A nanobody against adenosylcobinamide kinase

The site on this actinomycete adenosylcobinamide kinase posed a problem of charge. A glycine-rich loop and the neighbouring helices were crowded with arginine and lysine, interspersed with alanine and proline, so a binder had to accommodate both positive groups and small nonpolar surfaces.

Target sequence: MPDRTLVLGGARSGKSIAAERLLADVPDVVYVATGGDDAGSPEWAARIAKHRARRPPTWSLAETIDLIPLLQSPGPPLLIDCLTLWLSRTMDTLNVWDNLSHPIPTAPTDPTGLANPTDPADPTGPADPTGPADPTGAANPADPADPAERQPTAVDLLEQEIVRLADAWASTPRRVVAVSNDVGSGIVPADPGTRLFRDLMGRLNTTISLSSTQVLWTIAGRTLPLT

Starting nanobody (VHH): QVQLQESGGGLVQAGGSLRLSCAASGSGFGDLVFGWYRQAPGKQRELVAVIGRGNAYLADSVKGRFTISRDNAKNTVYLQMDSLRPEDTAVYYCNADDSDDSDEDYWGQGTQVTVSS

Here is the predicted structure of the unmutated complex.
């Protein structure tokens, strides 16, 4: 199985530099930037120029959050910078910020009989991501007696994407290095979306770490192997 | 933590040349990505050139006329501007960007370049 390395650290810890140094003598790395997709703008052109200027001229650049197809295909080594932005951008794509653990933005913290958000307040996100599309063209409502037939929430779909990413990581035919933020040692954030992100980032890091061949921790510009 | 100081601007006739310098102080010069931007009166600031460890990039409007280089021993970045045109008249700003996921760009104060026809 190819090497799968996770590099963890905080802001300005040296994690990106450490990851690049692991691949410094490899000429044909694909650098994967999990940033925006505003191709053609002056801001995009400047961002691309800066990414290319940082790395060896023989490396190629992919700006995408679509990591699973990259991990599932053979090819040159990947440097994924970073899983933190992958999670954040995937939450954007699935509208998780507007549809936290409850389908309704006014989260049912009040048990006094506001609409139960699980059944009648189906999340109105623009893509019902796994709506039970009946192949016959009619929506087939879930069987109310079977809890496994409830429509998934945006958070459920995000958690499924995390599992799919972790599976692709564990089975990748490519040599890969990924950068991610070490989170969870501070106080619990008050904002529900930030709290969810912190918790999911921690779970993603753990799942990726457990199927990695090497894990490095960076702090204050120093690098420590964890396995 | 990085401070940038531009120099080398001035008045020059069309077809002439100038060399801008950007002296950087602070730690980590070799890991920074440097850029030159310019802003003409009434226009948005635009990227002119970028240089990092491995590559230099130039905007299409200045390709073949401008060259960017760096001297790590002097902690200095240069913009050599040849075949200058009146439309190159602008304030030129040096910019530095940290490679480690920092949101913070560092900017110099700018140097005026004026190209007379």

Numbering ran sequentially along each chain, without an antibody scheme. All structures were computed, and every change in binding was a model's estimate of the interface, never a measurement. Each mutant was made from and compared with the parent, the best design up to that point. All mutations were in the binder.

Mutant 1. Together, p.Arg53Gln in CDR2 and p.Asp97Ala and p.Asp98Tyr in CDR3 made predicted binding far worse. Binder Asp97 had formed salt bridges with target Lys50 and Arg54, and binder Asp98 with target Arg12, while binder Arg53 had shared a backbone hydrogen bond with target Ala53. The mutant could not be placed reliably. Removing carboxylates from so basic a site was a plausible cause, though no mutation was tested alone.

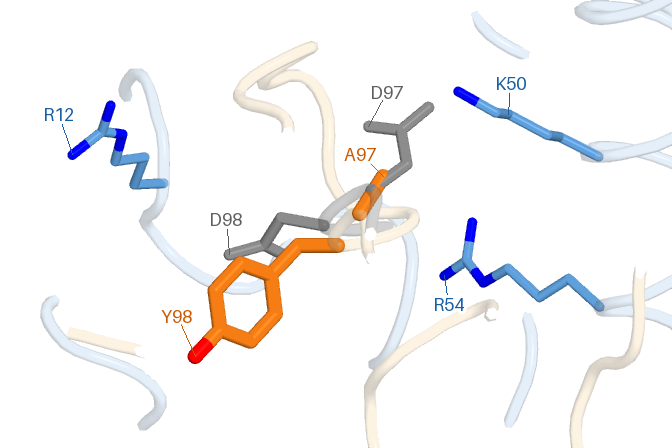
p.Asp98Tyr and p.Asp97Ala with target Arg12, Lys50 and Arg54, with old side chains gray, new ones orange and target residues blue, as in all close-ups. Only one of the repeated predictions is pictured each time, with dashes for its possible hydrogen bonds; the text counts only contacts that most of the models share.

Mutant 2. With p.Asp31Gly, p.Val50Pro and p.Asp97Glu in place, predicted binding fell sharply. Binder Asp31 in CDR1 had only grazed target Ile17, but binder Val50 in CDR2 had rested against target Ala49 and Lys50. No trustworthy complex emerged. Proline may have distorted its strand, or the longer glutamate may have misplaced the charge at binder position 97.

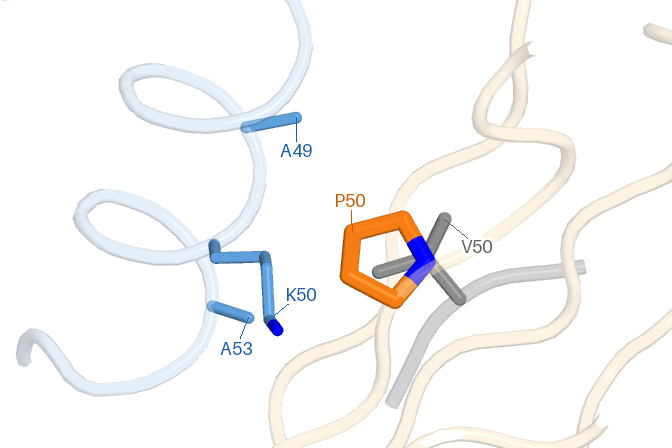
p.Val50Pro with target Ala49, Lys50 and Ala53.

Mutant 3. The p.Gly54Phe and p.Ser102Gln mutant was predicted to bind tighter than the parent. Binder Phe54 kept glycine's backbone hydrogen bond to target Ala53 and laid its ring against target Arg54, Arg55 and Pro56, whose hydrocarbon portions suit an aromatic partner. Binder position 102 exchanged a hydrogen bond to target Arg12 for packing on target Thr84 and Leu85, and binder Asp103 took up contact with that arginine. Either mutation could have helped, and this mutant became the parent.

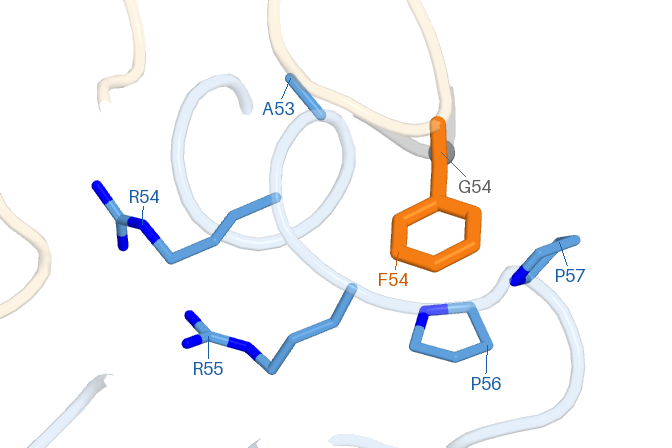
p.Gly54Phe with target Ala53, Arg54, Arg55, Pro56 and Pro57.

Mutant 4. For p.Asp100Phe and p.Tyr106Phe, predicted binding went down. Binder Asp100 had paired with target Lys15, whereas phenylalanine merely lay against target Arg12, Gly14 and Ile17. Without its hydroxyl, binder residue 106 lost its hydrogen bond to target Arg12 and most of its packing there. Nonpolar contact apparently did not repay the lost polar interactions, and the parent was kept.

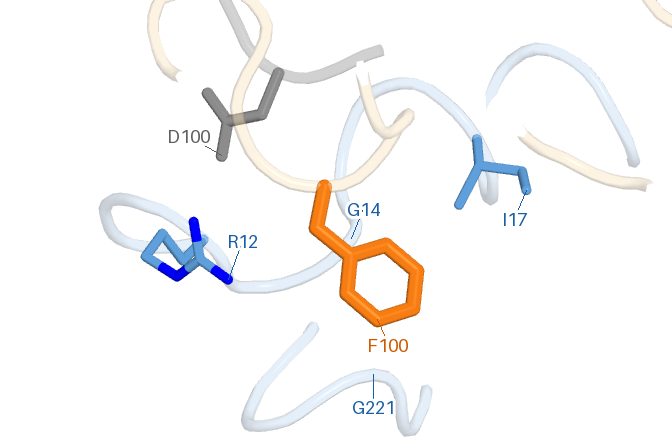
p.Asp100Phe with target Arg12, Gly14, Ile17 and Gly221, the parent overlaid on the mutant's pose.

Mutant 5. Combining p.Val33Tyr and p.Phe54Ser gave a binder predicted to be far looser than the parent. Binder Val33 in CDR1 had sat against target Lys50 and Arg54, where tyrosine may have been too bulky, and serine removed the ring covering target Arg54 to Pro56. The model found no dependable binding position, leaving both explanations open.

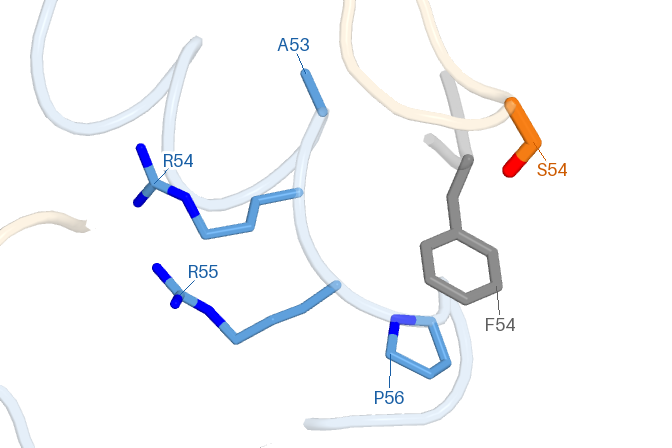
p.Phe54Ser with target Ala53, Arg54, Arg55 and Pro56, the mutant overlaid on the parent's pose.

Mutant 6. Introducing p.Tyr57Glu and p.Asp101Gln improved predicted binding. Binder Glu57 in CDR2 kept tyrosine's contact with target Ala49 and added a salt bridge to target Arg52. Binder Asp101 had by then been only loosely near target Tyr31, Asp81 and Leu85; glutamine hydrogen-bonded to the backbone of that aspartate and leaned on the leucine. The pair seemed to move negative charge from an acidic neighbour to a basic one. Both mutations were carried forward.

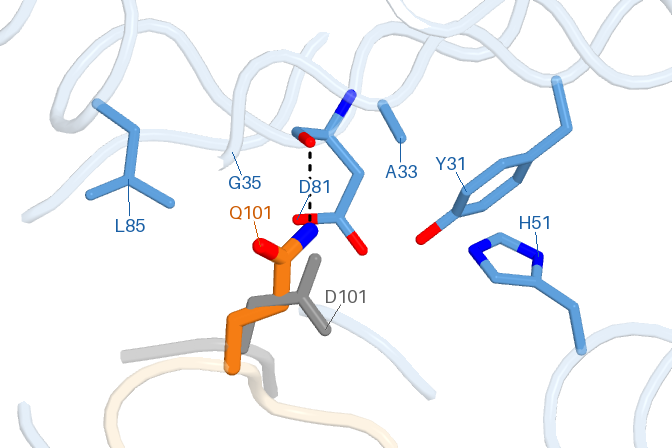
p.Asp101Gln with target Tyr31, His51, Asp81 and Leu85.

Mutant 7. With p.Asn55Val and p.Ser99Trp, predicted binding dropped. Binder position 55 in CDR2 only brushed target Arg52 and Ala53, before and after. Binder Ser99 had hydrogen-bonded to target Glu20, Arg54 and Arg55, and tryptophan replaced this network with packing on target Ile17 and Arg54. In this setting the exchange appeared unfavourable, and the parent stayed.

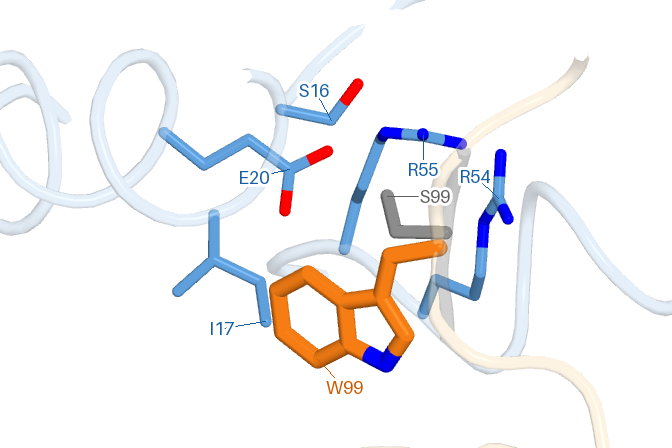
p.Ser99Trp with target Ser16, Ile17, Glu20, Arg54 and Arg55.

Mutant 8. Against the parent, the p.Asp31Arg and p.Gln101Arg mutant was predicted to bind much more weakly. Binder Asp31 had now been packing on target Ile17 and pairing with target Arg21, and arginine lost both interactions. Binder Arg101 left target Asp81 and Leu85 and came close to the like charge of target Arg12. Binder Asp100 also lost its salt bridge to target Lys15. Repulsion from the basic surface was a likely contributor.

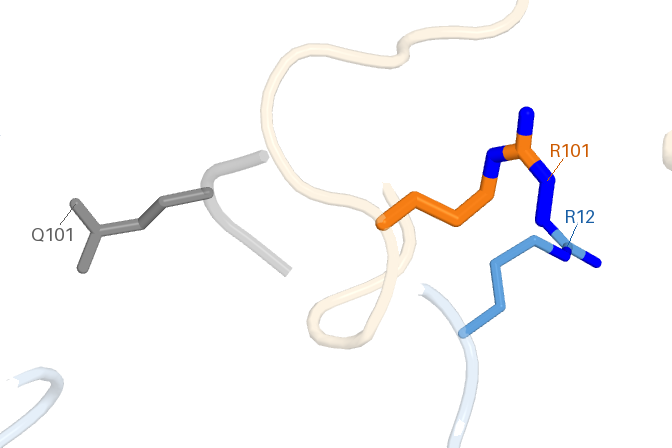
p.Gln101Arg with target Arg12, the parent overlaid on the mutant's pose.

Mutant 9. Under p.Phe54Met and p.Gln101Tyr, modelled binding declined. Binder Met54 still reached target Arg55 and Pro56 but no longer covered target Arg54. Binder Tyr101 abandoned target Asp81 and Leu85, settling against target Ala33, Gly35 and Arg47 and hydrogen-bonding to target Glu63. Meanwhile binder Arg53 and Ser99 lost hydrogen bonds to target Ala53 and Glu20, respectively, which may have outweighed the new contacts.

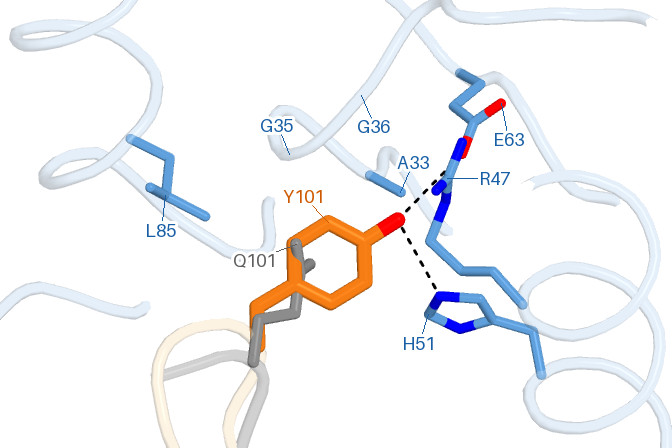
p.Gln101Tyr with target Ala33, Gly35, Arg47 and Glu63.

Mutant 10. The combination of p.Asn55Val, p.Ser99Trp and p.Asp103Glu was computed to be looser than the parent. Binder Val55 remained peripheral. Binder Trp99 spread over target Ser16, Ile17, Glu20 and Arg54, again without serine's hydrogen-bond network. Binder Glu103 touched target Ala11 and Arg12 but lost aspartate's bond to that arginine's backbone. Lengthening this acid did not rescue the pair from mutant 7.

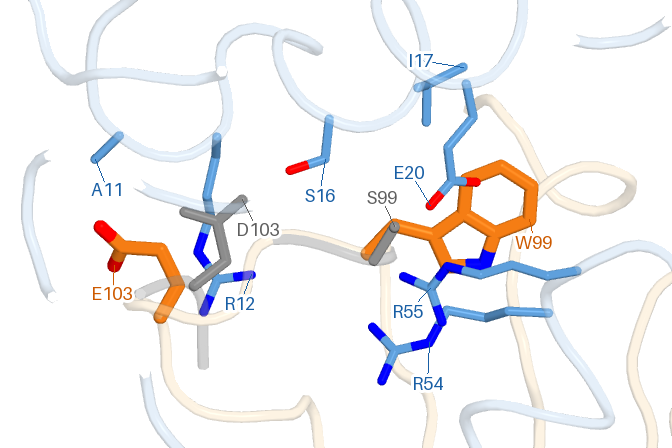
p.Ser99Trp and p.Asp103Glu with target Ala11, Arg12, Ser16, Ile17, Glu20 and Arg54.

Mutant 11. In CDR1, p.Asp31Ser and p.Val33Asp made predicted binding far worse. Binder Ser31 lost the salt bridge to target Arg21. Binder Val33 had contacted target Lys50, Ala53 and Arg54, whereas aspartate touched only the arginine and formed no salt bridge. The nanobody shifted, and its framework Tyr37 lost a hydrogen bond to target Lys50. An acid near basic residues was evidently no guarantee of pairing.

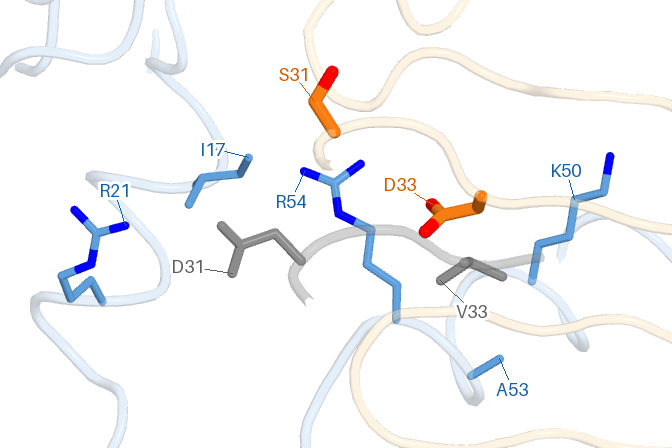
p.Val33Asp and p.Asp31Ser with target Ile17, Arg21, Lys50, Ala53 and Arg54.

Mutant 12. With p.Phe54Tyr, p.Glu57Leu and p.Asp100Gly in place, predicted binding fell. Binder Tyr54 reproduced phenylalanine's contacts. Binder Leu57 touched target Ala49 and Arg52 but could not form a salt bridge, and binder Gly100 traded the pairing with target Lys15 for a backbone bond to target Ser16. Binder Asp97 also lost its bridge to target Arg54. The missing charge pairs seemed a likelier cause than the added hydroxyl.

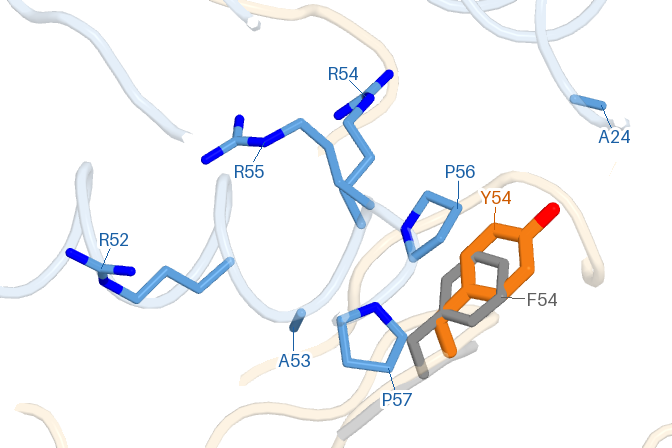
p.Phe54Tyr with target Ala53, Arg54, Arg55 and Pro56.

Mutant 13. The p.Phe54Ile, p.Asn55Ser and p.Asp98Leu mutant was predicted to bind about as well as the parent. Binder Ile54 kept target Arg54 and Arg55 but missed Pro56, while binder Ser55 gained hydrogen bonds to the backbone of target Arg52 and Ala53. Binder Leu98 packed against target Arg12 in place of a salt bridge, and binder Asp100 gained one with target Arg55. Gains and losses may have cancelled, and the parent was retained.

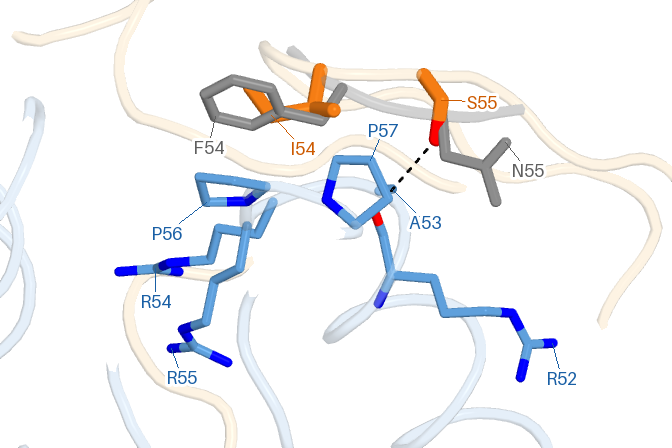
p.Phe54Ile and p.Asn55Ser with target Arg52, Ala53, Arg54, Arg55 and Pro56.

Mutant 14. For p.Val33Thr, p.Asn55Val and p.Ser99Trp, predicted binding went up. Binder Thr33 touched target Lys50, Ala53 and Arg54 more lightly than valine had, and binder Val55 stayed marginal. In place of serine's network, binder Trp99 lay against target Gly14, Ile17 and Gly221, with backbone hydrogen bonds to target Ile17 and Arg54. Only threonine distinguished this mutant from mutant 7, so it made the difference in this background. Its own slight contacts did not explain why, though it may have let CDR3 settle differently. All three mutations were carried forward.

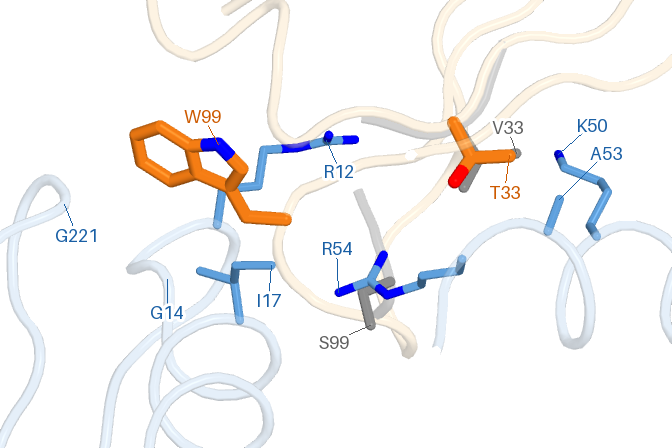
p.Ser99Trp and p.Val33Thr with target Gly14, Ile17, Lys50, Arg54 and Gly221, the parent overlaid on the mutant's pose.

Mutant 15. Pairing p.Asp105Gly with p.Tyr106Ser gave a binder predicted to be looser than the parent. Binder Asp105 had formed a salt bridge with target Lys50, and binder Tyr106 had packed against and hydrogen-bonded to target Arg12. Neither small replacement kept a stable contact. Binder Asp97 switched from target Arg54 to Lys50, apparently without making up the loss, and the parent was kept.

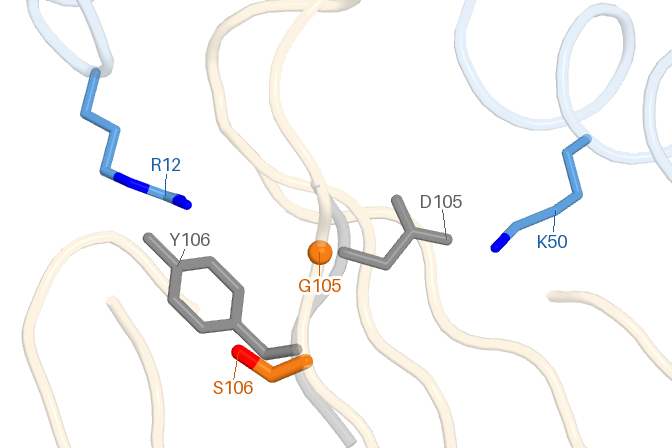
p.Tyr106Ser and p.Asp105Gly with target Arg12 and Lys50.

Mutant 14 was the best design overall, with a confidently modelled interface and far better predicted binding than the start. It carried p.Val33Thr, p.Gly54Phe, p.Asn55Val, p.Tyr57Glu, p.Ser99Trp, p.Asp101Gln and p.Ser102Gln.

Final nanobody: QVQLQESGGGLVQAGGSLRLSCAASGSGFGDLTFGWYRQAPGKQRELVAVIGRFVAELADSVKGRFTISRDNAKNTVYLQMDSLRPEDTAVYYCNADDWDQQDEDYWGQGTQVTVSS

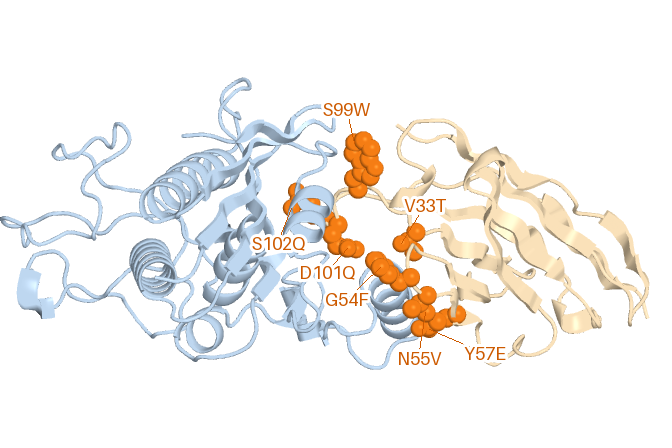
The final complex, with the target pale blue, the binder pale orange and side chains differing from the start as orange spheres.

The predictions favoured acids placed to meet particular basic residues, although mutations always came in groups and most preferences were inferred. Binder Asp31 paired with target Arg21, binder Glu57 with target Arg52, binder Asp97 with target Arg54, and binder Asp105 with target Lys50. Binder Asp100 and Asp103 engaged target Lys15 and the backbone of the glycine-rich loop, while binder Asp98 and Tyr106 held target Arg12. Of these acids, Asp98 appeared replaceable, at least alongside other mutations.

Around the charges, the predictions favoured valine at binder position 50 and a sizeable hydrophobic side chain, such as phenylalanine, at 54 over target Arg54 to Pro57. Neutral glutamines suited binder positions 101 and 102, and tryptophan at 99 was favoured only with threonine at 33. The changes to avoid were those seen in the poorer mutants: arginine at binder positions 31 and 101, tyrosine or aspartate at 33, proline at 50, and removal of the other paired acids or the tyrosine at 106.